Changes to a minibinder against a Megamimivirinae Kelch-like protein

The target is a Kelch-like protein from Megamimivirinae, possibly a single domain of it: MSQFDATKLLKNYQTKKINFEPYLKCSKLKKYKHISKKNFDKLQPNKTYIKYIKNEDLYQDKNYDKHIRCGGILINGGYFIHDKFYASDNTDKWTHLLLKFVPFPTIIETENGIDEINEYENHIFTIKISNYHLFYRFFNKN

The starting minibinder: MTEEELGDQYFEQFHEALRAKGLYQDPDNPEGSLSDAEIAEVTRLWEEAVARARAALREWRAQ

Co-folded model of the target and the binder:
């Protein structure tokens, strides 16, 4: 029986990437992209929808769409500078996001047809980025 | 204490200030609807908290 090669295993861990394809195929993430360190600079306040999956929910079961949280509109990011050059508003340094939930109209069917009633539930909350896997989509063009 | 722990303390203080004002919303189960004025107040408090955390980090590193 060959000896286990711990060095090769550690290298595989260092390069292993999480496969998000089962989540990206869900309708909740239609047109969304996964946020990685290399594309954080693409996030634009007030122009970006954010959805997320809690770290502890990732691949806990095959109910992929159940674990996709609705999130909201990116209002801003807050970051802590990890080096001495920290006057920049560089998004790759963000630690928290401020999100605003986008209300959806309520559809009611009546005897005279279908009515659209806007019930405005405005929520604003923060998330700590390290606790989640994040996905983004820009606003549609008008 | 790490830089992340310092930042977490400032954001926890921000969250406690929101709770005291009835403005805190759990990202997993937000409750109630906030007015536009309340949204603006949360946003203002957020910007102040970020500014205080940045200032504290600069002072911590200078020691």

Nothing here is measured; all structures and effects on binding are computed predictions.

Trial 1. Val42, in the binder's second helix, rests against the target's Ile124. What does V42L do to affinity? Prediction: it reduces it sharply. The variant finds no reliable placement on the target, so the starting design remains the incumbent. Leucine is also hydrophobic but reaches farther, which suggests there is little spare room here.

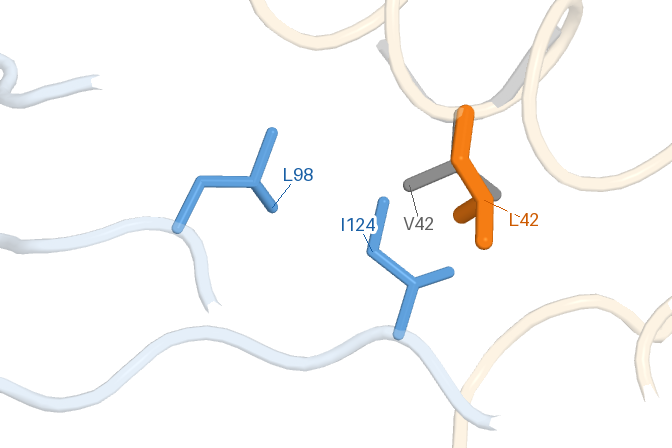
V42L overlaid on the earlier pose, with the old side chain gray, the new one orange, and target Leu98 and Ile124 blue. Throughout, dashed lines are the polar contacts of just the one model drawn; a bond that most other predictions lack is treated as absent in the text.

Trial 2. Gly7, in the binder's first helix, grazes target Phe80. Pro27, in its loop, lies against target Phe125 and Ile127 and hydrogen-bonds through its backbone to Tyr52. Are G7F and P27Y together a help, a hindrance, or neither? Prediction: a severe hindrance. No convincing complex forms. Either large ring might crowd the interface, but the pair cannot tell us which.

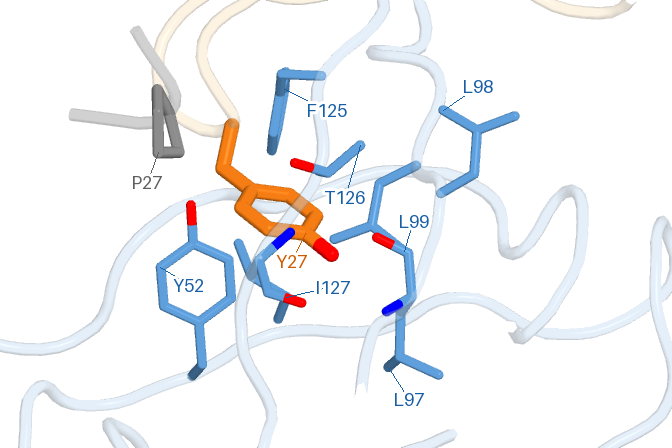
P27Y overlaid on the earlier pose, near target Tyr52, Phe125 and Ile127.

Trial 3. Binder Gln25 hydrogen-bonds to target His123 and the backbone of Ile124. Trp46, in the binder's second helix, covers target Gly77, Gly78, His96, Leu97, Leu98 and Thr126. Is the variant with Q25N and W46A worth pursuing? Prediction: no, it binds far worse. Its position becomes uncertain. The shorter amide may miss its partners, alanine may leave a cavity, or both.

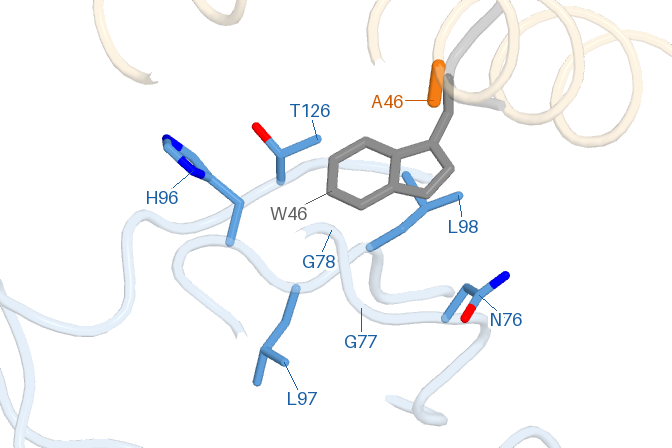
W46A overlaid on the earlier pose, near target Gly77, Gly78 and Leu98.

Trial 4. Leu34, in the binder's loop, shares a backbone-to-backbone hydrogen bond with target Asn122. Should L34I go into the next round? Prediction: no, it seems to undermine binding badly. The binder has no settled position. Isoleucine branches next to the main chain and could disturb the loop shape that this bond needs.

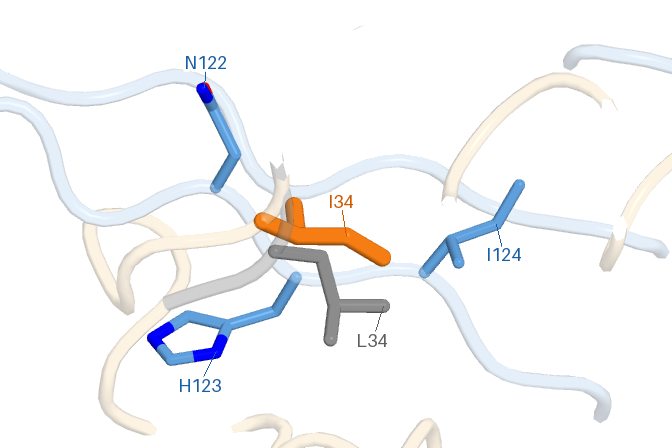
L34I overlaid on the earlier pose, beside target Asn122, His123 and Ile124.

Trial 5. Binder Trp46 spans the target strands carrying Gly77, Gly78 and Leu98. What does W46D do to affinity? Prediction: it lowers it greatly. No dependable binding arrangement emerges. Aspartate is small and costly to strip of water, so it probably makes a poor cover for this largely uncharged patch.

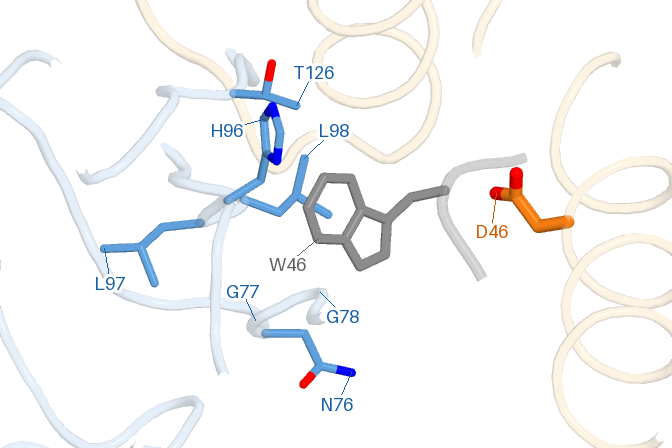
W46D overlaid on the earlier pose, facing target Gly77, Gly78 and Leu98.

Trial 6. Binder Glu3 brushes target His82, while the binder's loop residue Ser33 touches target Glu121 and hydrogen-bonds to the backbones of Tyr120 and Asn122. What is your verdict on E3L with S33Y? Prediction: a major hindrance. The complex is poorly defined. Tyrosine may not fit where serine's small hydroxyl meets the target backbone, though E3L could contribute too.

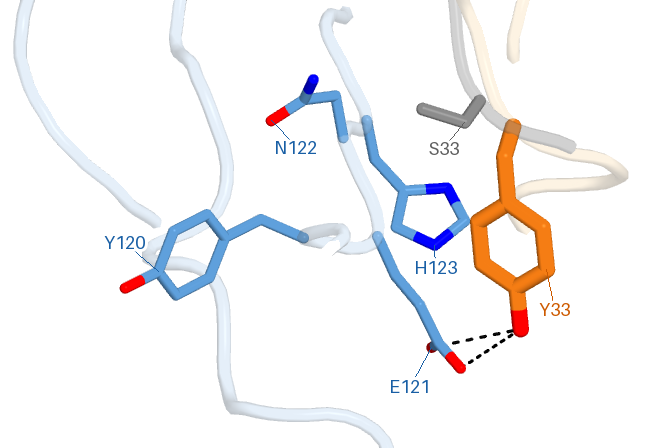
S33Y with target Tyr120, Glu121, Asn122 and His123.

Trial 7. The backbone of binder Gly32 hydrogen-bonds to target His123, and binder Leu57, in the second helix, leans on target Ile81. Is G32Y with L57W worth pursuing? Prediction: no, binding is much weaker. The variant cannot be placed with confidence. The loop may need glycine's flexibility, or tryptophan may be too bulky.

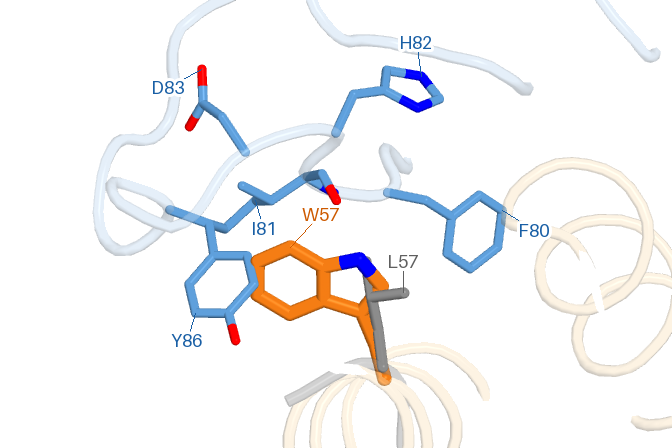
L57W overlaid on the earlier pose, near target Phe80, Ile81 and Tyr86.

Trial 8. Phe11, in the binder's first helix, meets target Phe80 and His96, and binder Trp46 covers the neighboring patch around target Gly78. Should F11Q and W46T go forward? Prediction: no, they seem to weaken binding drastically. No clear docking position remains. Two aromatic faces give way to smaller polar groups, so lost packing is a plausible cause at either site.

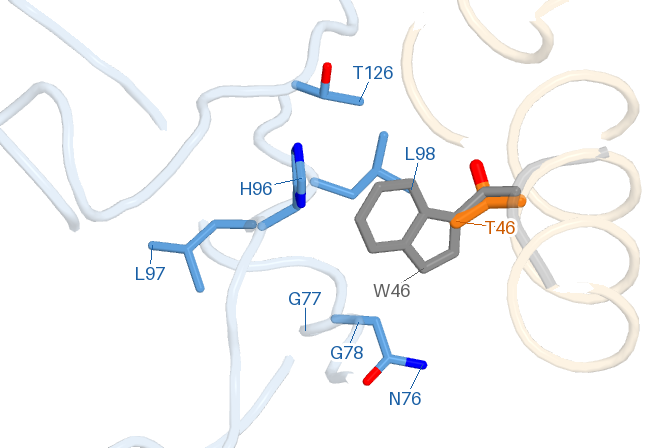
W46T overlaid on the earlier pose, near target Gly78, His96 and Leu98.

Trial 9. Ile39, in the binder's second helix, sits against target Ile124. How does I39K affect affinity? Prediction: it cuts it steeply. The binding geometry is unresolved, and the starting design is still the incumbent. Lysine likely brings an unwelcome charge to a contact between hydrocarbon side chains.

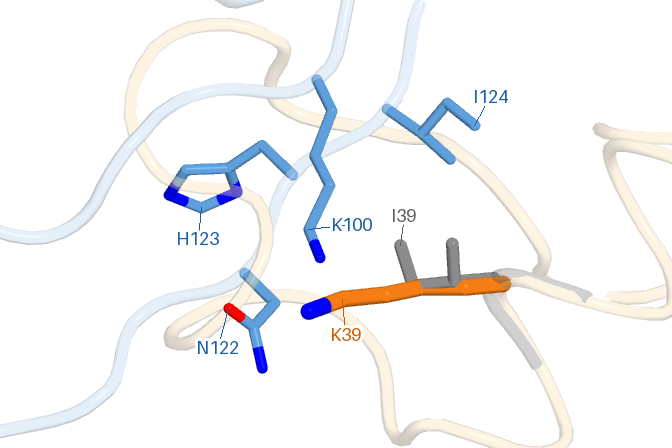
I39K overlaid on the earlier pose, near target Lys100, Asn122 and Ile124.

Trial 10. Binder Trp46 lies across target Gly77, Gly78, His96, Leu97, Leu98 and Thr126. Is W46F a help, a hindrance, or neither? Prediction: a help, and the variant becomes the incumbent. Phe46 keeps both glycines, Leu98 and Thr126, adds target Asn76, and gives up His96 and Leu97. Binder Leu34 gains another hydrogen bond to target Asn122. Glycines leave a strand's backbone exposed, and the smaller flat ring may settle onto it more comfortably.

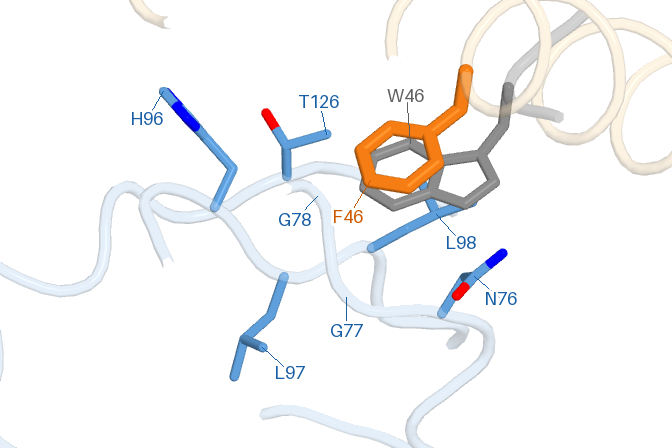
W46F with target Asn76, Gly77, Gly78, Leu98 and Thr126.

Trial 11. Next along the binder's helix, Glu47 only skims target Asn76. Is E47A worth pursuing? Prediction: not for binding, which is about unchanged, so the incumbent stays. Ala47 makes no lasting contact with the target, and the glutamate apparently contributes little.

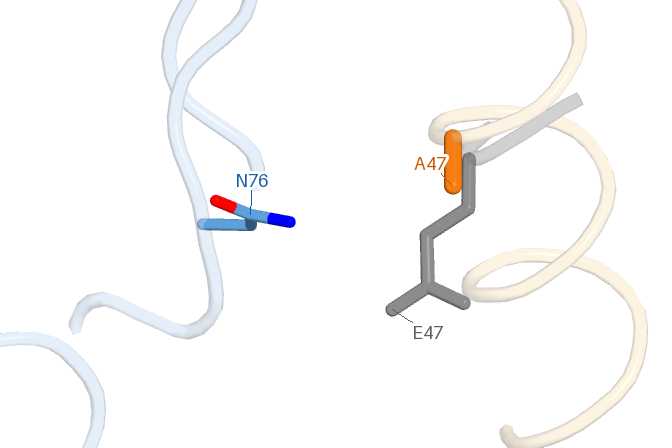
E47A beside target Asn76.

Trial 12. Binder Gly7 and Glu47 make only glancing contact with target Phe80 and Asn76, respectively. Should G7V and E47A go into the next round? Prediction: yes, they seem to boost binding, and both enter the incumbent. Val7 presses against Phe80, while Ala47 hardly reaches Asn76. Among other shifts, binder Phe46 picks up target Leu97, and binder His15 loses its hydrogen bond to target Thr126. Since E47A alone is neutral, valine's added hydrophobic contact probably explains the gain.

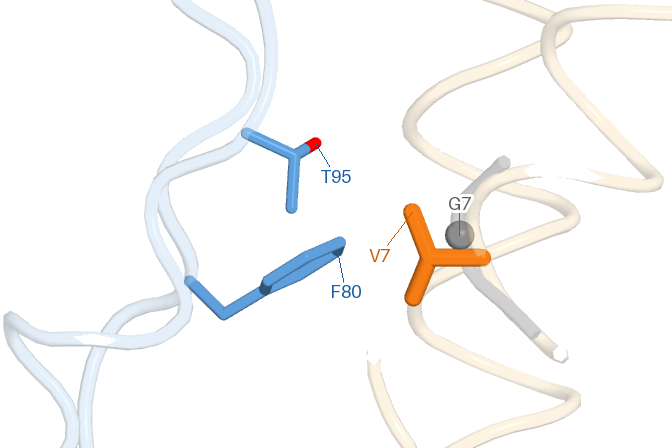
G7V with target Phe80 and Thr95.

Trial 13. In the binder's loop, Gln25 hydrogen-bonds to target His123 and Ile124, and Glu31 lightly touches His123. What do Q25V and E31Y do to affinity? Prediction: they reduce it heavily. No trustworthy complex appears. Valine's side chain cannot make glutamine's hydrogen bonds, a plausible cause, although the new tyrosine may share the blame.

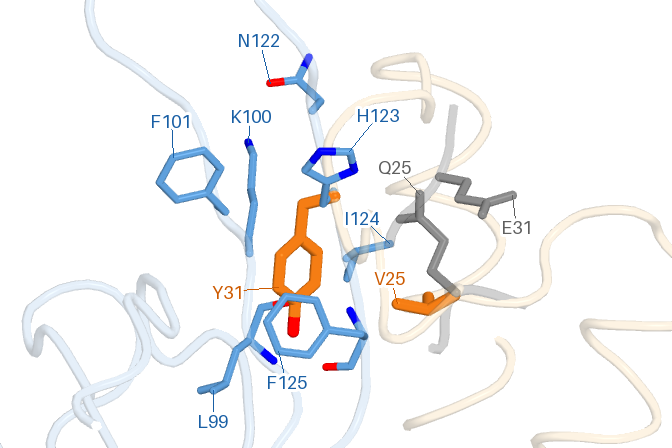
Q25V and E31Y overlaid on the earlier pose, near target Phe101, His123 and Ile124.

Trial 14. In the incumbent, binder Phe11 rests on target His96. What is your verdict on F11N? Prediction: a serious hindrance. The binder loses its well-defined seat. This change comes alone, so it suggests more directly that a small polar amide cannot replace the ring's packing.

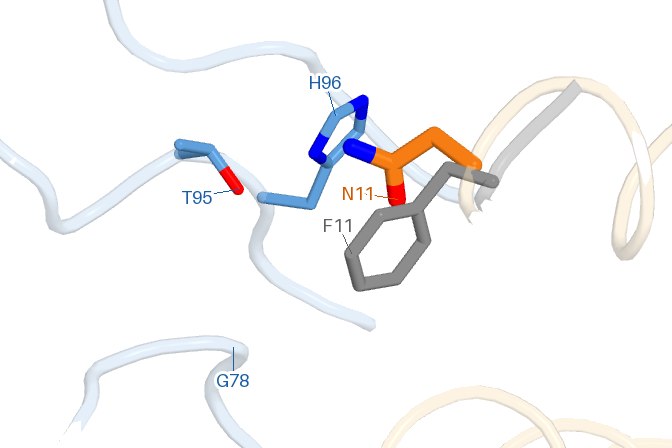
F11N overlaid on the earlier pose, near target Gly78, Thr95 and His96.

Trial 15. Late in the binder's second helix, Arg58 has no persistent partner on the target, and Arg61 just reaches target Ala87. Is R58P with R61K worth pursuing? Prediction: no, it binds worse. Neither new residue holds a target contact. Elsewhere, binder Val7 loses target Phe80, while binder Glu3 gains a salt bridge to target Lys93, among other shifts. These contacts offer no clear explanation, though proline may distort the helix.

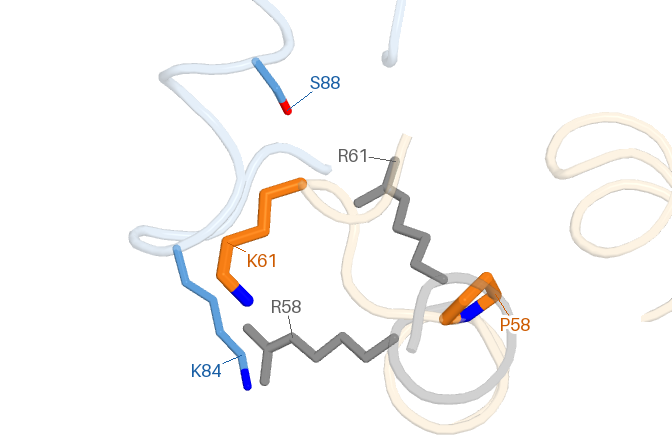
R58P and R61K, with the old binder overlaid on the new pose, near target Lys84 and Ser88.

Trial 16. Phe14, in the binder's first helix, grazes target Thr126, and Pro30, in its loop, lies against target His123. Should F14Y and P30L go forward? Prediction: yes, they seem to strengthen binding, and both join the incumbent. Tyr14 packs against Thr126 and hydrogen-bonds to it. Leu30 keeps His123 and also reaches target Phe101 and Phe125, although binder Pro27 loses its bond to target Tyr52. The added hydroxyl, the wider hydrophobic contact, or both could be responsible.

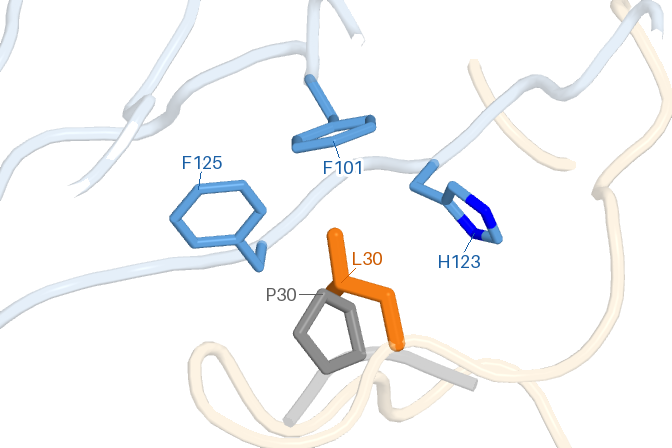
P30L with target Phe101, His123 and Phe125.

Trial 17. Binder Leu30 touches target Phe101, His123 and Phe125, while binder Phe46 covers the glycine patch. What do the reversions L30P and F46W do to affinity? Prediction: they reduce it greatly. Pro30 retains only His123, and Trp46 lacks the contacts with target Gly77 and Gly78. The salt bridge from binder Glu4 to target Lys128 also goes. Poorer packing at both changed sites may add up.

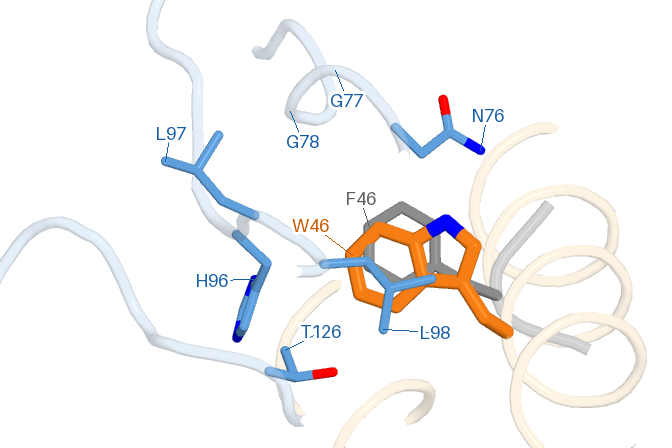
F46W with target Asn76, Gly77, Gly78 and His96.

Trial 18. Binder Phe46 contacts target Asn76, Gly77, Gly78, His96, Leu97, Leu98 and Thr126. Is F46W alone a help, a hindrance, or neither? Prediction: a hindrance. Trp46 keeps all but Asn76, yet binder Tyr14 loses its hold on Thr126 and binder Thr43 parts from Leu98. The larger ring may push its neighbors off the target. The penalty is smaller than in trial 17, which suggests that Leu30 makes its own contribution.

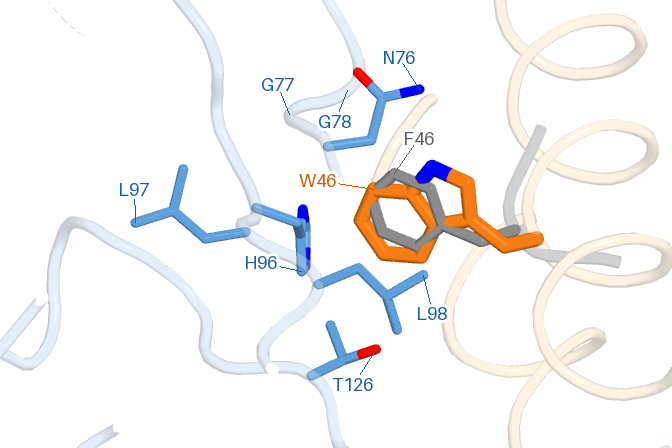
F46W with target Asn76, Leu98 and Thr126.

Trial 19. Binder Phe46 spans the same patch, including target Asn76, Gly77 and Thr126. Is F46M worth pursuing? Prediction: no, it binds worse, and the incumbent stays. Met46 holds target Gly78, His96, Leu97 and Leu98 but misses those other three. A flexible hydrophobic chain apparently covers this surface less well than a flat ring.

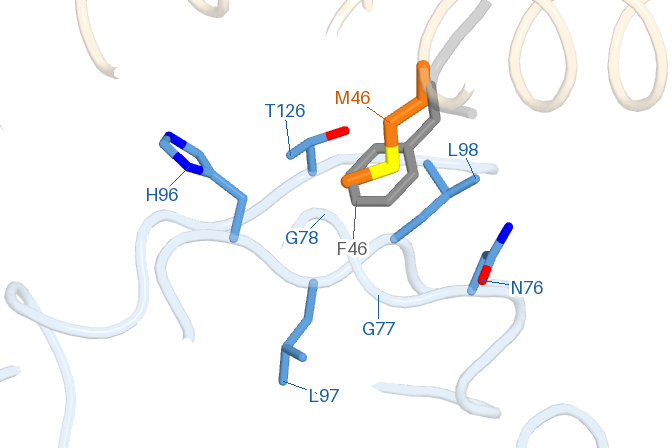
F46M with target Gly78, His96, Leu97 and Leu98.

The best of the series is the design from trial 16, which carries G7V, F14Y, P30L, W46F and E47A. It is predicted to bind far better than the starting design, with a confidently modelled interface.

Its sequence: MTEEELVDQYFEQYHEALRAKGLYQDPDNLEGSLSDAEIAEVTRLFAEAVARARAALREWRAQ

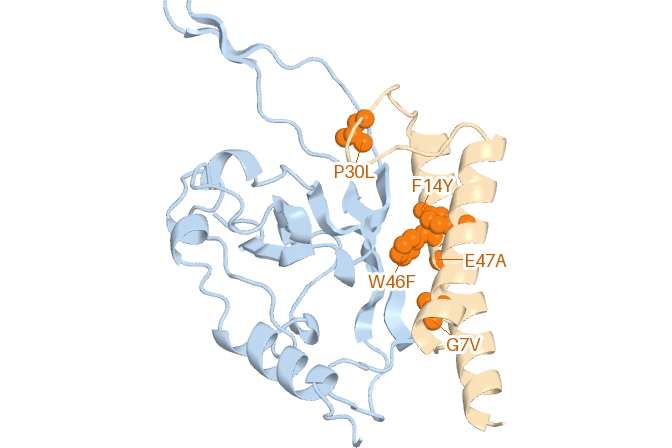
The final complex, with the target pale blue, the binder pale orange, and side chains that differ from the start as orange spheres.

What, then, does this target want from a binder? The predictions favor a flat, medium-sized hydrophobic side chain at binder position 46, over target Gly77, Gly78 and Leu98, with phenylalanine ahead of tryptophan and methionine. In the binder's first helix, they favor Phe11 against target Phe80 and His96, and a compact valine at position 7 against Phe80. Binder Tyr14 offers target Thr126 a hydrogen bond, though its benefit is never isolated. Binder Glu4 and Asp8 form salt bridges with target Lys128, but neither is varied.

In the binder's loop, the predictions favor leucine at position 30, reaching target Phe101, His123 and Phe125, and keeping Leu34 beside target Asn122. Retaining binder Gln25, Pro27, Gly32 and Ser33 also looks prudent, although each is changed only as part of a pair. Against target Ile124, they favor the binder's hydrophobic Ile39 and Val42. They argue against a charge at binder position 39 or 46, a small polar residue at 11, a longer side chain at 42, isoleucine at 34 and, more tentatively, proline within the second helix.